The target is a WD domain, G-beta repeat protein from Ancylostoma.

Target sequence: MYCEFIDDKLLASSSNGFNGYGCEISIWDIRTRKLLRELRGHEGSVPCVAGLTQQVTLKKLLMSVSMDRSIRIWNIEDGGTLLLQRFSAIPE

Starting binder: SDKKMLKFLIYIFKIYIKQFKKNGDEIILELMIKMVYKFLKKVAKKHKKNKKVKKYFKEYEKLYKSPDLKETKDDMLKTFKKFYKAVKKD

In silico complex, binder last:
Amino acid sequence: MYCEFIDDKLLASSSNGFNGYGCEISIWDIRTRKLLRELRGHEGSVPCVAGLTQQVTLKKLLMSVSMDRSIRIWNIEDGGTLLLQRFSAIPE
Amino acid sequence: SDKKMLKFLIYIFKIYIKQFKKNGDEIILELMIKMVYKFLKKVAKKHKKNKKVKKYFKEYEKLYKSPDLKETKDDMLKTFKKFYKAVKKD
């Protein structure tokens, strides 16, 4: 399992998915410890994520990489995917 | 495995450096650099006895804490590749 503080209010977590299970990213309210949303779309485990709050827009972004050979950037507040890049071949 | 993910992240890092040079989009590159830092830290903990892995992680960390992406991005990629080679041989 991996955890990343996005800011003083939000925590993102991911688990080591197994055979397509546990591939979602969970967004938690730090103060209340409640699950706010799940970011669904990855089809493989998500070993790392990184969060960023944009300075001007204050938009909260999350980048995630998955063993499904994709990268996603998410809007944390609405759960939407802002960028999806799939890579069909990884150099050996 | 960590080796496959490191190789994948190096490939993606190269793409986002090129994208930054074309359009100046710091946000995606900043996210990538931060994600790589956290992943390298996790991997380095698994290779505590390997002096080269430790050395290149600390070098990446020093660059990561530097204030200027424009100046450091290519050196970070070079250091990341050295880290990968050290892990691959361990």

Every structure and outcome here is a model prediction, and experiments might tell a different story.

## Candidate 1: position 12

We begin in the binder's first helix with p.Ile12Ala, where isoleucine rests against the target's Ile71 and Phe87. The calculation favors it, and it becomes the parent. Alanine keeps only Phe87, while the binder's Phe8 gains target Ser70 and Ile71. Perhaps the smaller side chain lets that ring settle in.

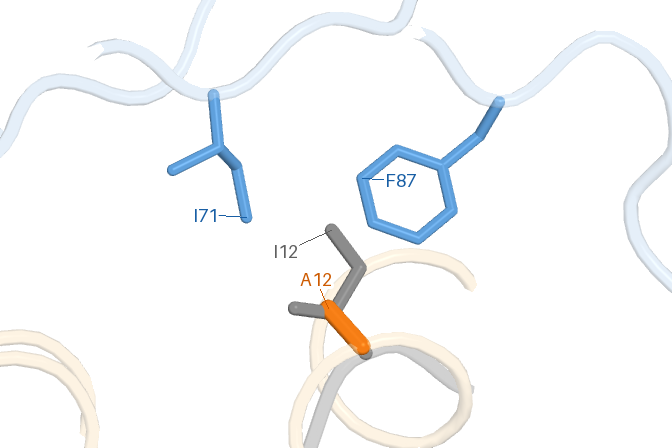
The p.Ile12Ala site, old side chain gray and new orange, with target Ile71 and Phe87 in blue. In every panel, a dashed line is a polar contact in that particular model; the text follows the consensus of the predictions, so the two can differ.

## Candidate 2: position 11

Next, p.Tyr11His replaces a ring lying on target Phe87, Ile90 and Pro91. The calculation is indifferent, so the parent stays. Histidine loses Pro91 but holds the other two, suggesting that a smaller ring suffices.

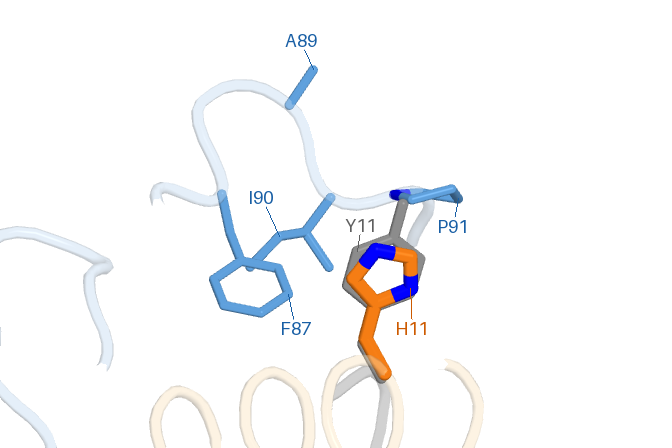
Mutation p.Tyr11His beside target Phe87, Ile90 and Pro91.

## Candidate 3: position 1

At the binder's tip, p.Ser1Trp replaces a serine that only grazes target Met67. This is disfavored by the calculation. Tryptophan does settle against Met67, while binder Lys7 loses its salt bridge to target Glu92. Neither change clearly explains the result.

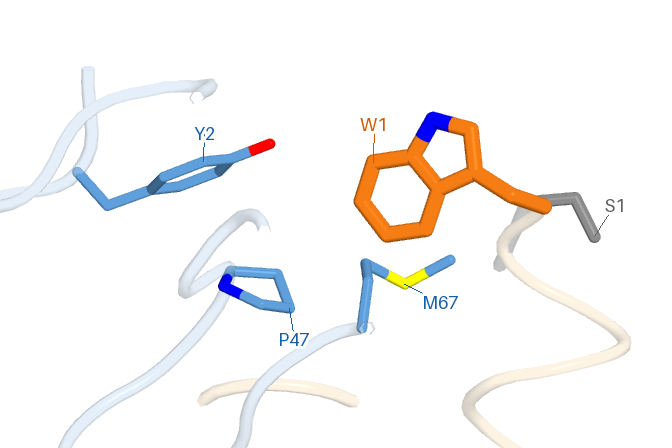
Mutation p.Ser1Trp near target Pro47 and Met67.

## Candidate 4: positions 12 and 35

Now we pair p.Ala12Asp with p.Met35Glu. Ala12 touches target Phe87, and Met35, in the second helix, covers target Cys48 to Ala50 and Met63 to Val65. The calculation strongly disfavors the pair. The binder can no longer be placed with confidence. Burying acids against a largely nonpolar surface is probably costly, though we cannot divide the blame.

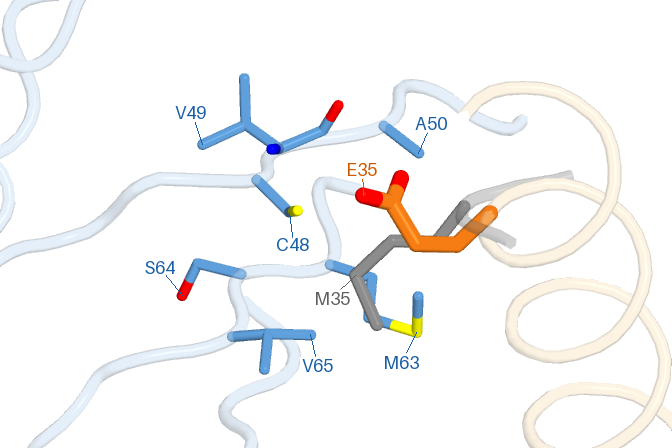
Mutation p.Met35Glu with target Cys48 to Ala50 and Met63 to Val65.

## Candidate 5: positions 31 and 32

Here p.Leu31Tyr comes with p.Met32Trp. Leu31 sits among target Gly51, Leu52, Leu61, Met63 and Ile73, and Met32 touches target Met63. Together they are disfavored. Tyrosine loses Gly51 and Leu61, tryptophan adds Ile71, and binder residues 28 and 30 lose contacts. The two rings may crowd the second helix.

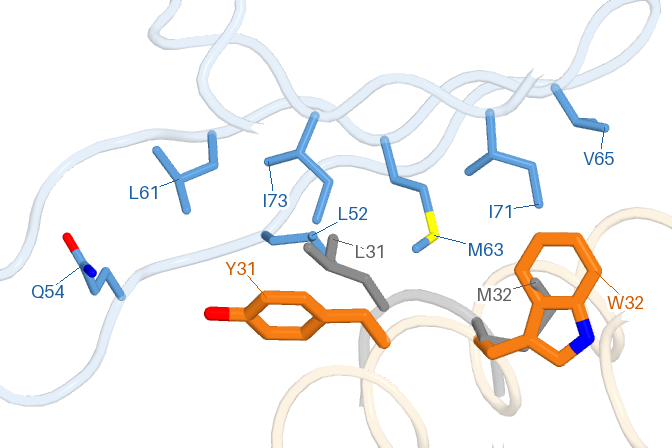
Mutations p.Leu31Tyr and p.Met32Trp near target Leu52, Leu61, Met63, Ile71 and Ile73.

## Candidate 6: position 31

With p.Leu31Ile, we alter only the branching of the leucine in that nonpolar patch. The calculation disfavors it. Isoleucine picks up target Ala50 but gives up Gly51 and Ile73. Shape apparently matters here as well as hydrophobicity.

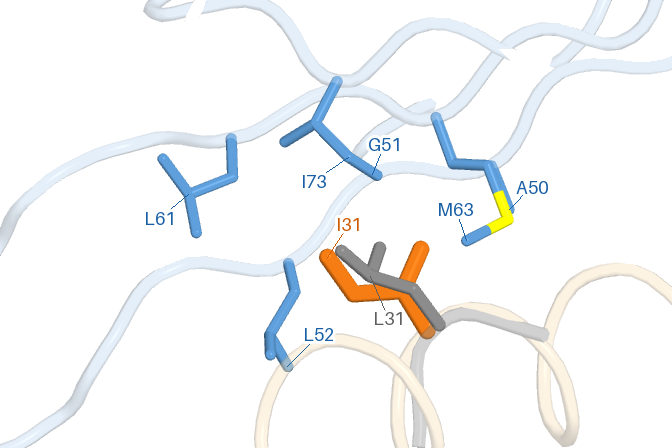
Mutation p.Leu31Ile among target Ala50, Gly51, Leu52, Leu61, Met63 and Ile73.

## Candidate 7: positions 30 and 34

Take p.Glu30Phe with p.Lys34Leu. Glu30 leans on target Leu52, while Lys34 touches target Ala50 and hydrogen-bonds to the Gly51 backbone. The calculation has no real preference, and we keep the parent. Phenylalanine finds no lasting partner, and leucine retains Ala50 without the hydrogen bond. The lost contacts may be dispensable, or the mutations may offset each other.

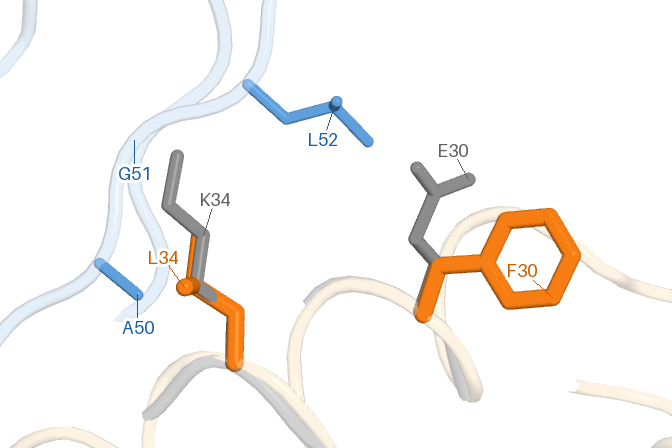
Mutations p.Glu30Phe and p.Lys34Leu facing target Ala50, Gly51 and Leu52.

## Candidate 8: position 7

Back in the first helix, p.Lys7Met replaces a lysine that touches target Ile90 and forms a salt bridge with Glu92. It is neither favored nor disfavored. Methionine contacts Pro91 instead. The bridge, at the target chain's very end, seems to contribute little.

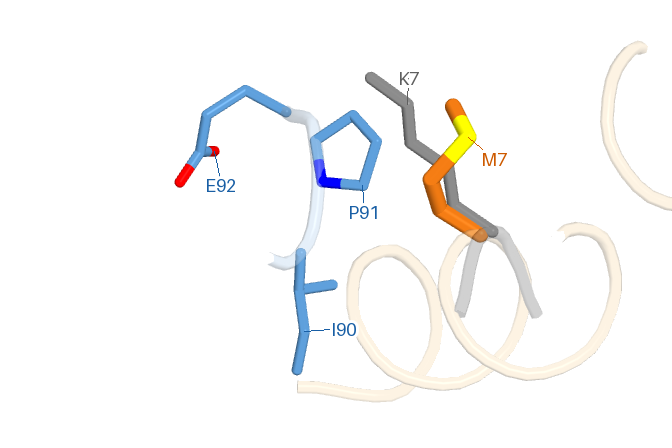
Mutation p.Lys7Met alongside target Ile90, Pro91 and Glu92.

## Candidate 9: position 34

Mutation p.Lys34Tyr replaces the lysine that meets target Ala50 and the Gly51 backbone. This candidate is heavily disfavored by the calculation. Tyrosine keeps Ala50 without the hydrogen bond, while binder Glu30 loses target Leu52 and binder Leu31 loses Gly51. Since leucine also lacked that bond, a rigid ring disturbing its neighbors is the likelier explanation.

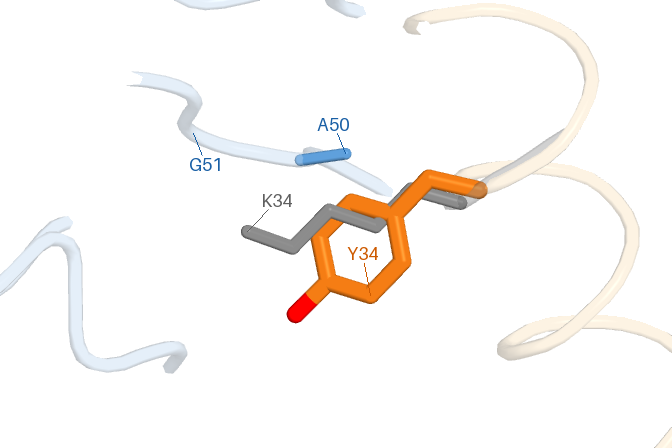
Mutation p.Lys34Tyr opposite target Ala50 and Gly51.

## Candidate 10: position 5

In p.Met5Val, we shorten a side chain spanning target Pro47, Val65 and Met67. The calculation comes out about even. Valine touches only Pro47, so methionine's longer reach appears optional.

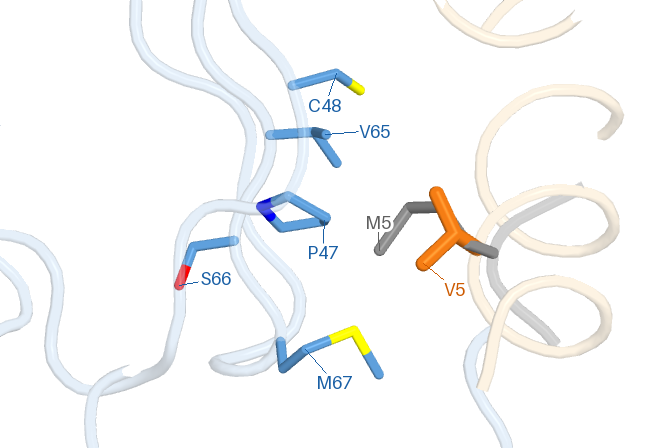
Mutation p.Met5Val near target Pro47, Val65 and Met67.

## Candidate 11: position 35

Consider p.Met35Phe, where methionine lies across target residues 48 to 50 and 63 to 65. The calculation sees little difference, leaving the parent in place. Phenylalanine touches all the same residues, so this nonpolar surface apparently accepts a ring without rewarding it.

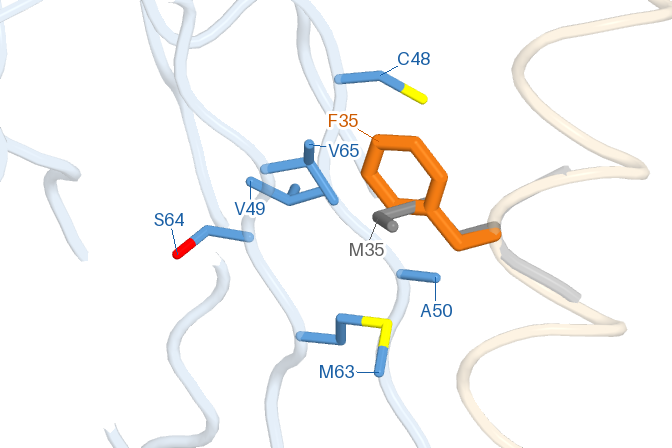
Mutation p.Met35Phe over target Cys48 to Ala50 and Met63 to Val65.

## Candidate 12: positions 34 and 38

Now p.Lys34Val joins p.Lys38Arg. Both lysines touch target Ala50; Lys34 also bonds to the Gly51 backbone, and Lys38 forms a salt bridge with target Glu4. The calculation disfavors the combination. Arginine keeps the bridge and adds a hydrogen bond to the target's Phe5 backbone, while valine loses the Gly51 bond. This pair alone cannot tell us which mutation is responsible.

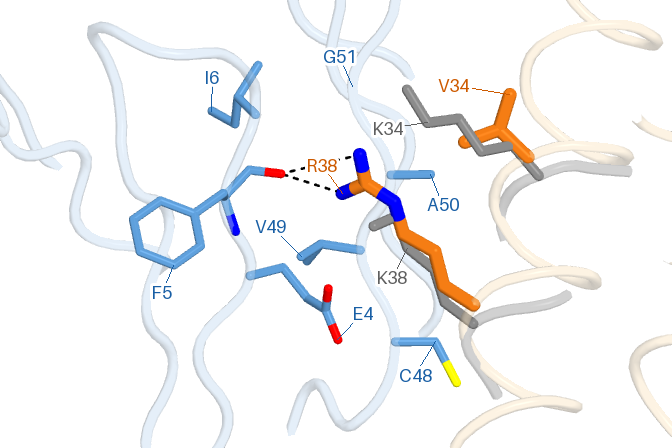
Mutations p.Lys34Val and p.Lys38Arg with target Glu4, Phe5, Ala50 and Gly51.

## Candidate 13: position 38

Here is p.Lys38Arg alone, replacing the lysine paired with target Glu4. By the calculation, it is a draw. Arginine still touches Glu4, this time without a salt bridge. That bridge looks unnecessary, and suspicion for the previous result shifts toward valine.

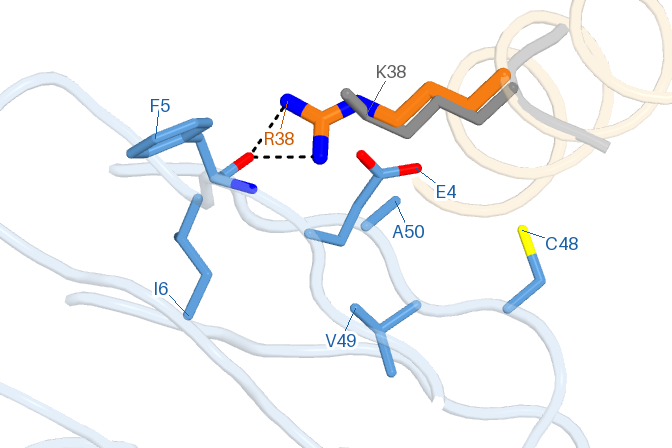
Mutation p.Lys38Arg beside target Glu4 and Ala50.

## Candidate 14: positions 5 and 27

We combine p.Met5Arg and p.Ile27Ala. Met5 covers target Pro47, Val65 and Met67, and Ile27 touches target Leu52. The pair is sharply disfavored. Arginine retains only Pro47, alanine merely brushes the target, and binder Leu9 loses Val65. Valine at position 5 shed the same contacts harmlessly, so the new charge, the trimmed isoleucine, or both may be responsible.

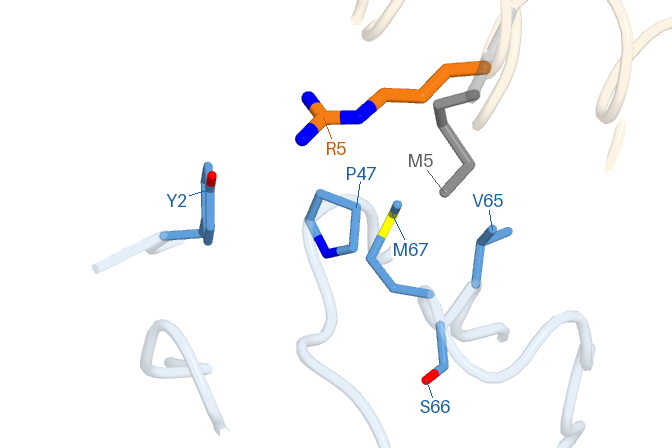
Mutation p.Met5Arg near target Pro47, Val65 and Met67.

## Candidate 15: position 34

Now p.Lys34Val stands alone, again removing the lysine at target Ala50 and Gly51. The calculation disfavors it. Valine keeps Ala50 but not the hydrogen bond, and could account for candidate 12's result. Because leucine was tolerated in its pairing, valine's short reach or weaker helix preference may matter more than the bond.

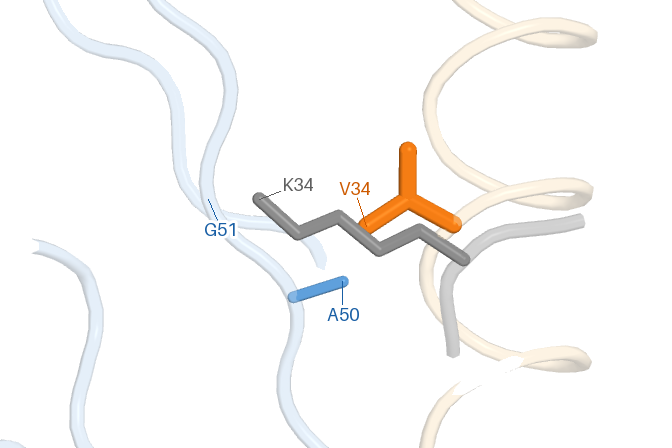
Mutation p.Lys34Val facing target Ala50 and Gly51.

## Candidate 16: position 35

With p.Met35Val, we shrink the residue covering target Cys48 to Ala50 and Met63 to Val65. This is favored by the calculation, giving us a new parent that also carries Ala12. Valine releases Ser64 and Val65 but keeps the rest, and binder Tyr16 gains target Ile71. That gain also accompanied phenylalanine, so a snugger fit for the compact side chain seems the better explanation.

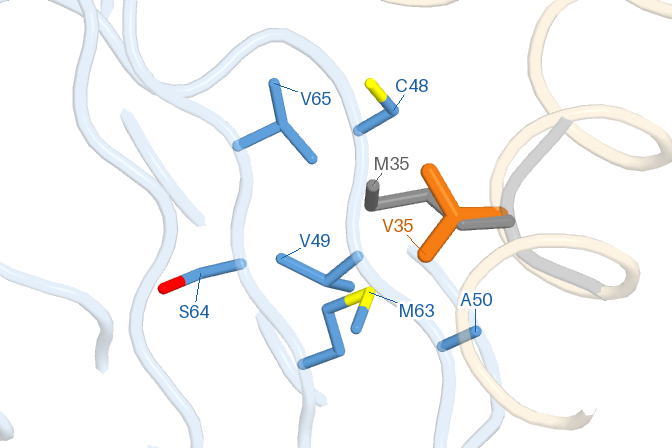
Mutation p.Met35Val against target Cys48, Val49, Ala50 and Met63.

## Candidate 17: positions 30 and 38

On that parent we make p.Glu30Ile and p.Lys38Asn. Glu30 touches target Leu52, and Lys38 touches Ala50 and pairs with Glu4. The calculation favors them, and both are kept. Isoleucine offers Leu52 a nonpolar partner. Asparagine still touches Glu4 but trades the salt bridge for a hydrogen bond to the target's Val49 backbone, while binder Lys34 loses its Gly51 bond. Either mutation, or both, could supply the benefit.

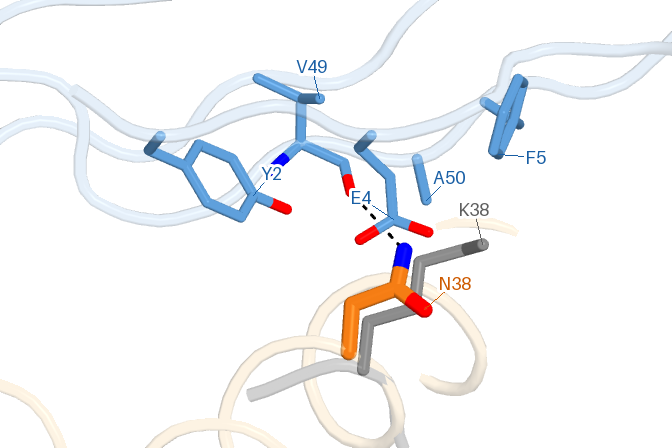
Mutation p.Lys38Asn with target Glu4, Val49 and Ala50.

## What this target wants

The best design carries p.Ile12Ala, p.Glu30Ile, p.Met35Val and p.Lys38Asn, and the calculation strongly favors it over the start.

Final binder: SDKKMLKFLIYAFKIYIKQFKKNGDEIILILMIKVVYNFLKKVAKKHKKNKKVKKYFKEYEKLYKSPDLKETKDDMLKTFKKFYKAVKKD

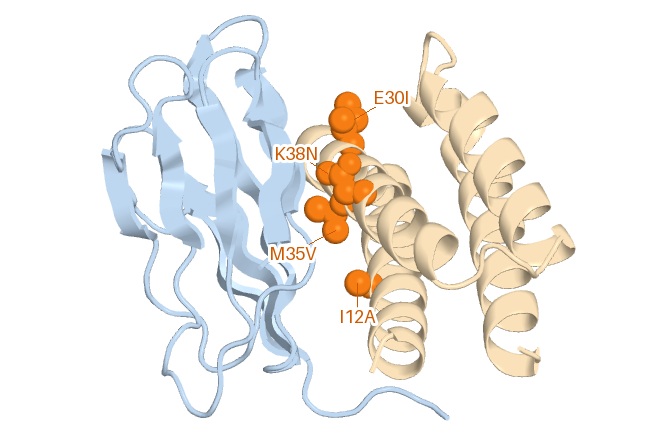
The final complex, target pale blue and binder pale orange, with mutated side chains as orange spheres.

The predictions favor two helices laying well-fitted nonpolar side chains across the target's strands. On the binder's first helix, Phe8 and Tyr11 cover the region around target Phe87 and Ile90, with a small residue preferred at 12. Phe8 is never varied, so its importance is inferred from its contacts. On the second helix, leucine is preferred at 31, against target Leu52, Leu61, Met63 and Ile73, and compact valine at 35, against Cys48 to Ala50 and Met63.

Around that core, the predictions favor binder Ile30 and Asn38 as a pair, with lysine retained at 34. Salt bridges to target Glu4 and Glu92 appear expendable. They argue against tyrosine or valine at 34, isoleucine at 31 and tryptophan at 1, and against three pairings: acids at 12 and 35, large rings at 31 and 32, and arginine at 5 with alanine at 27.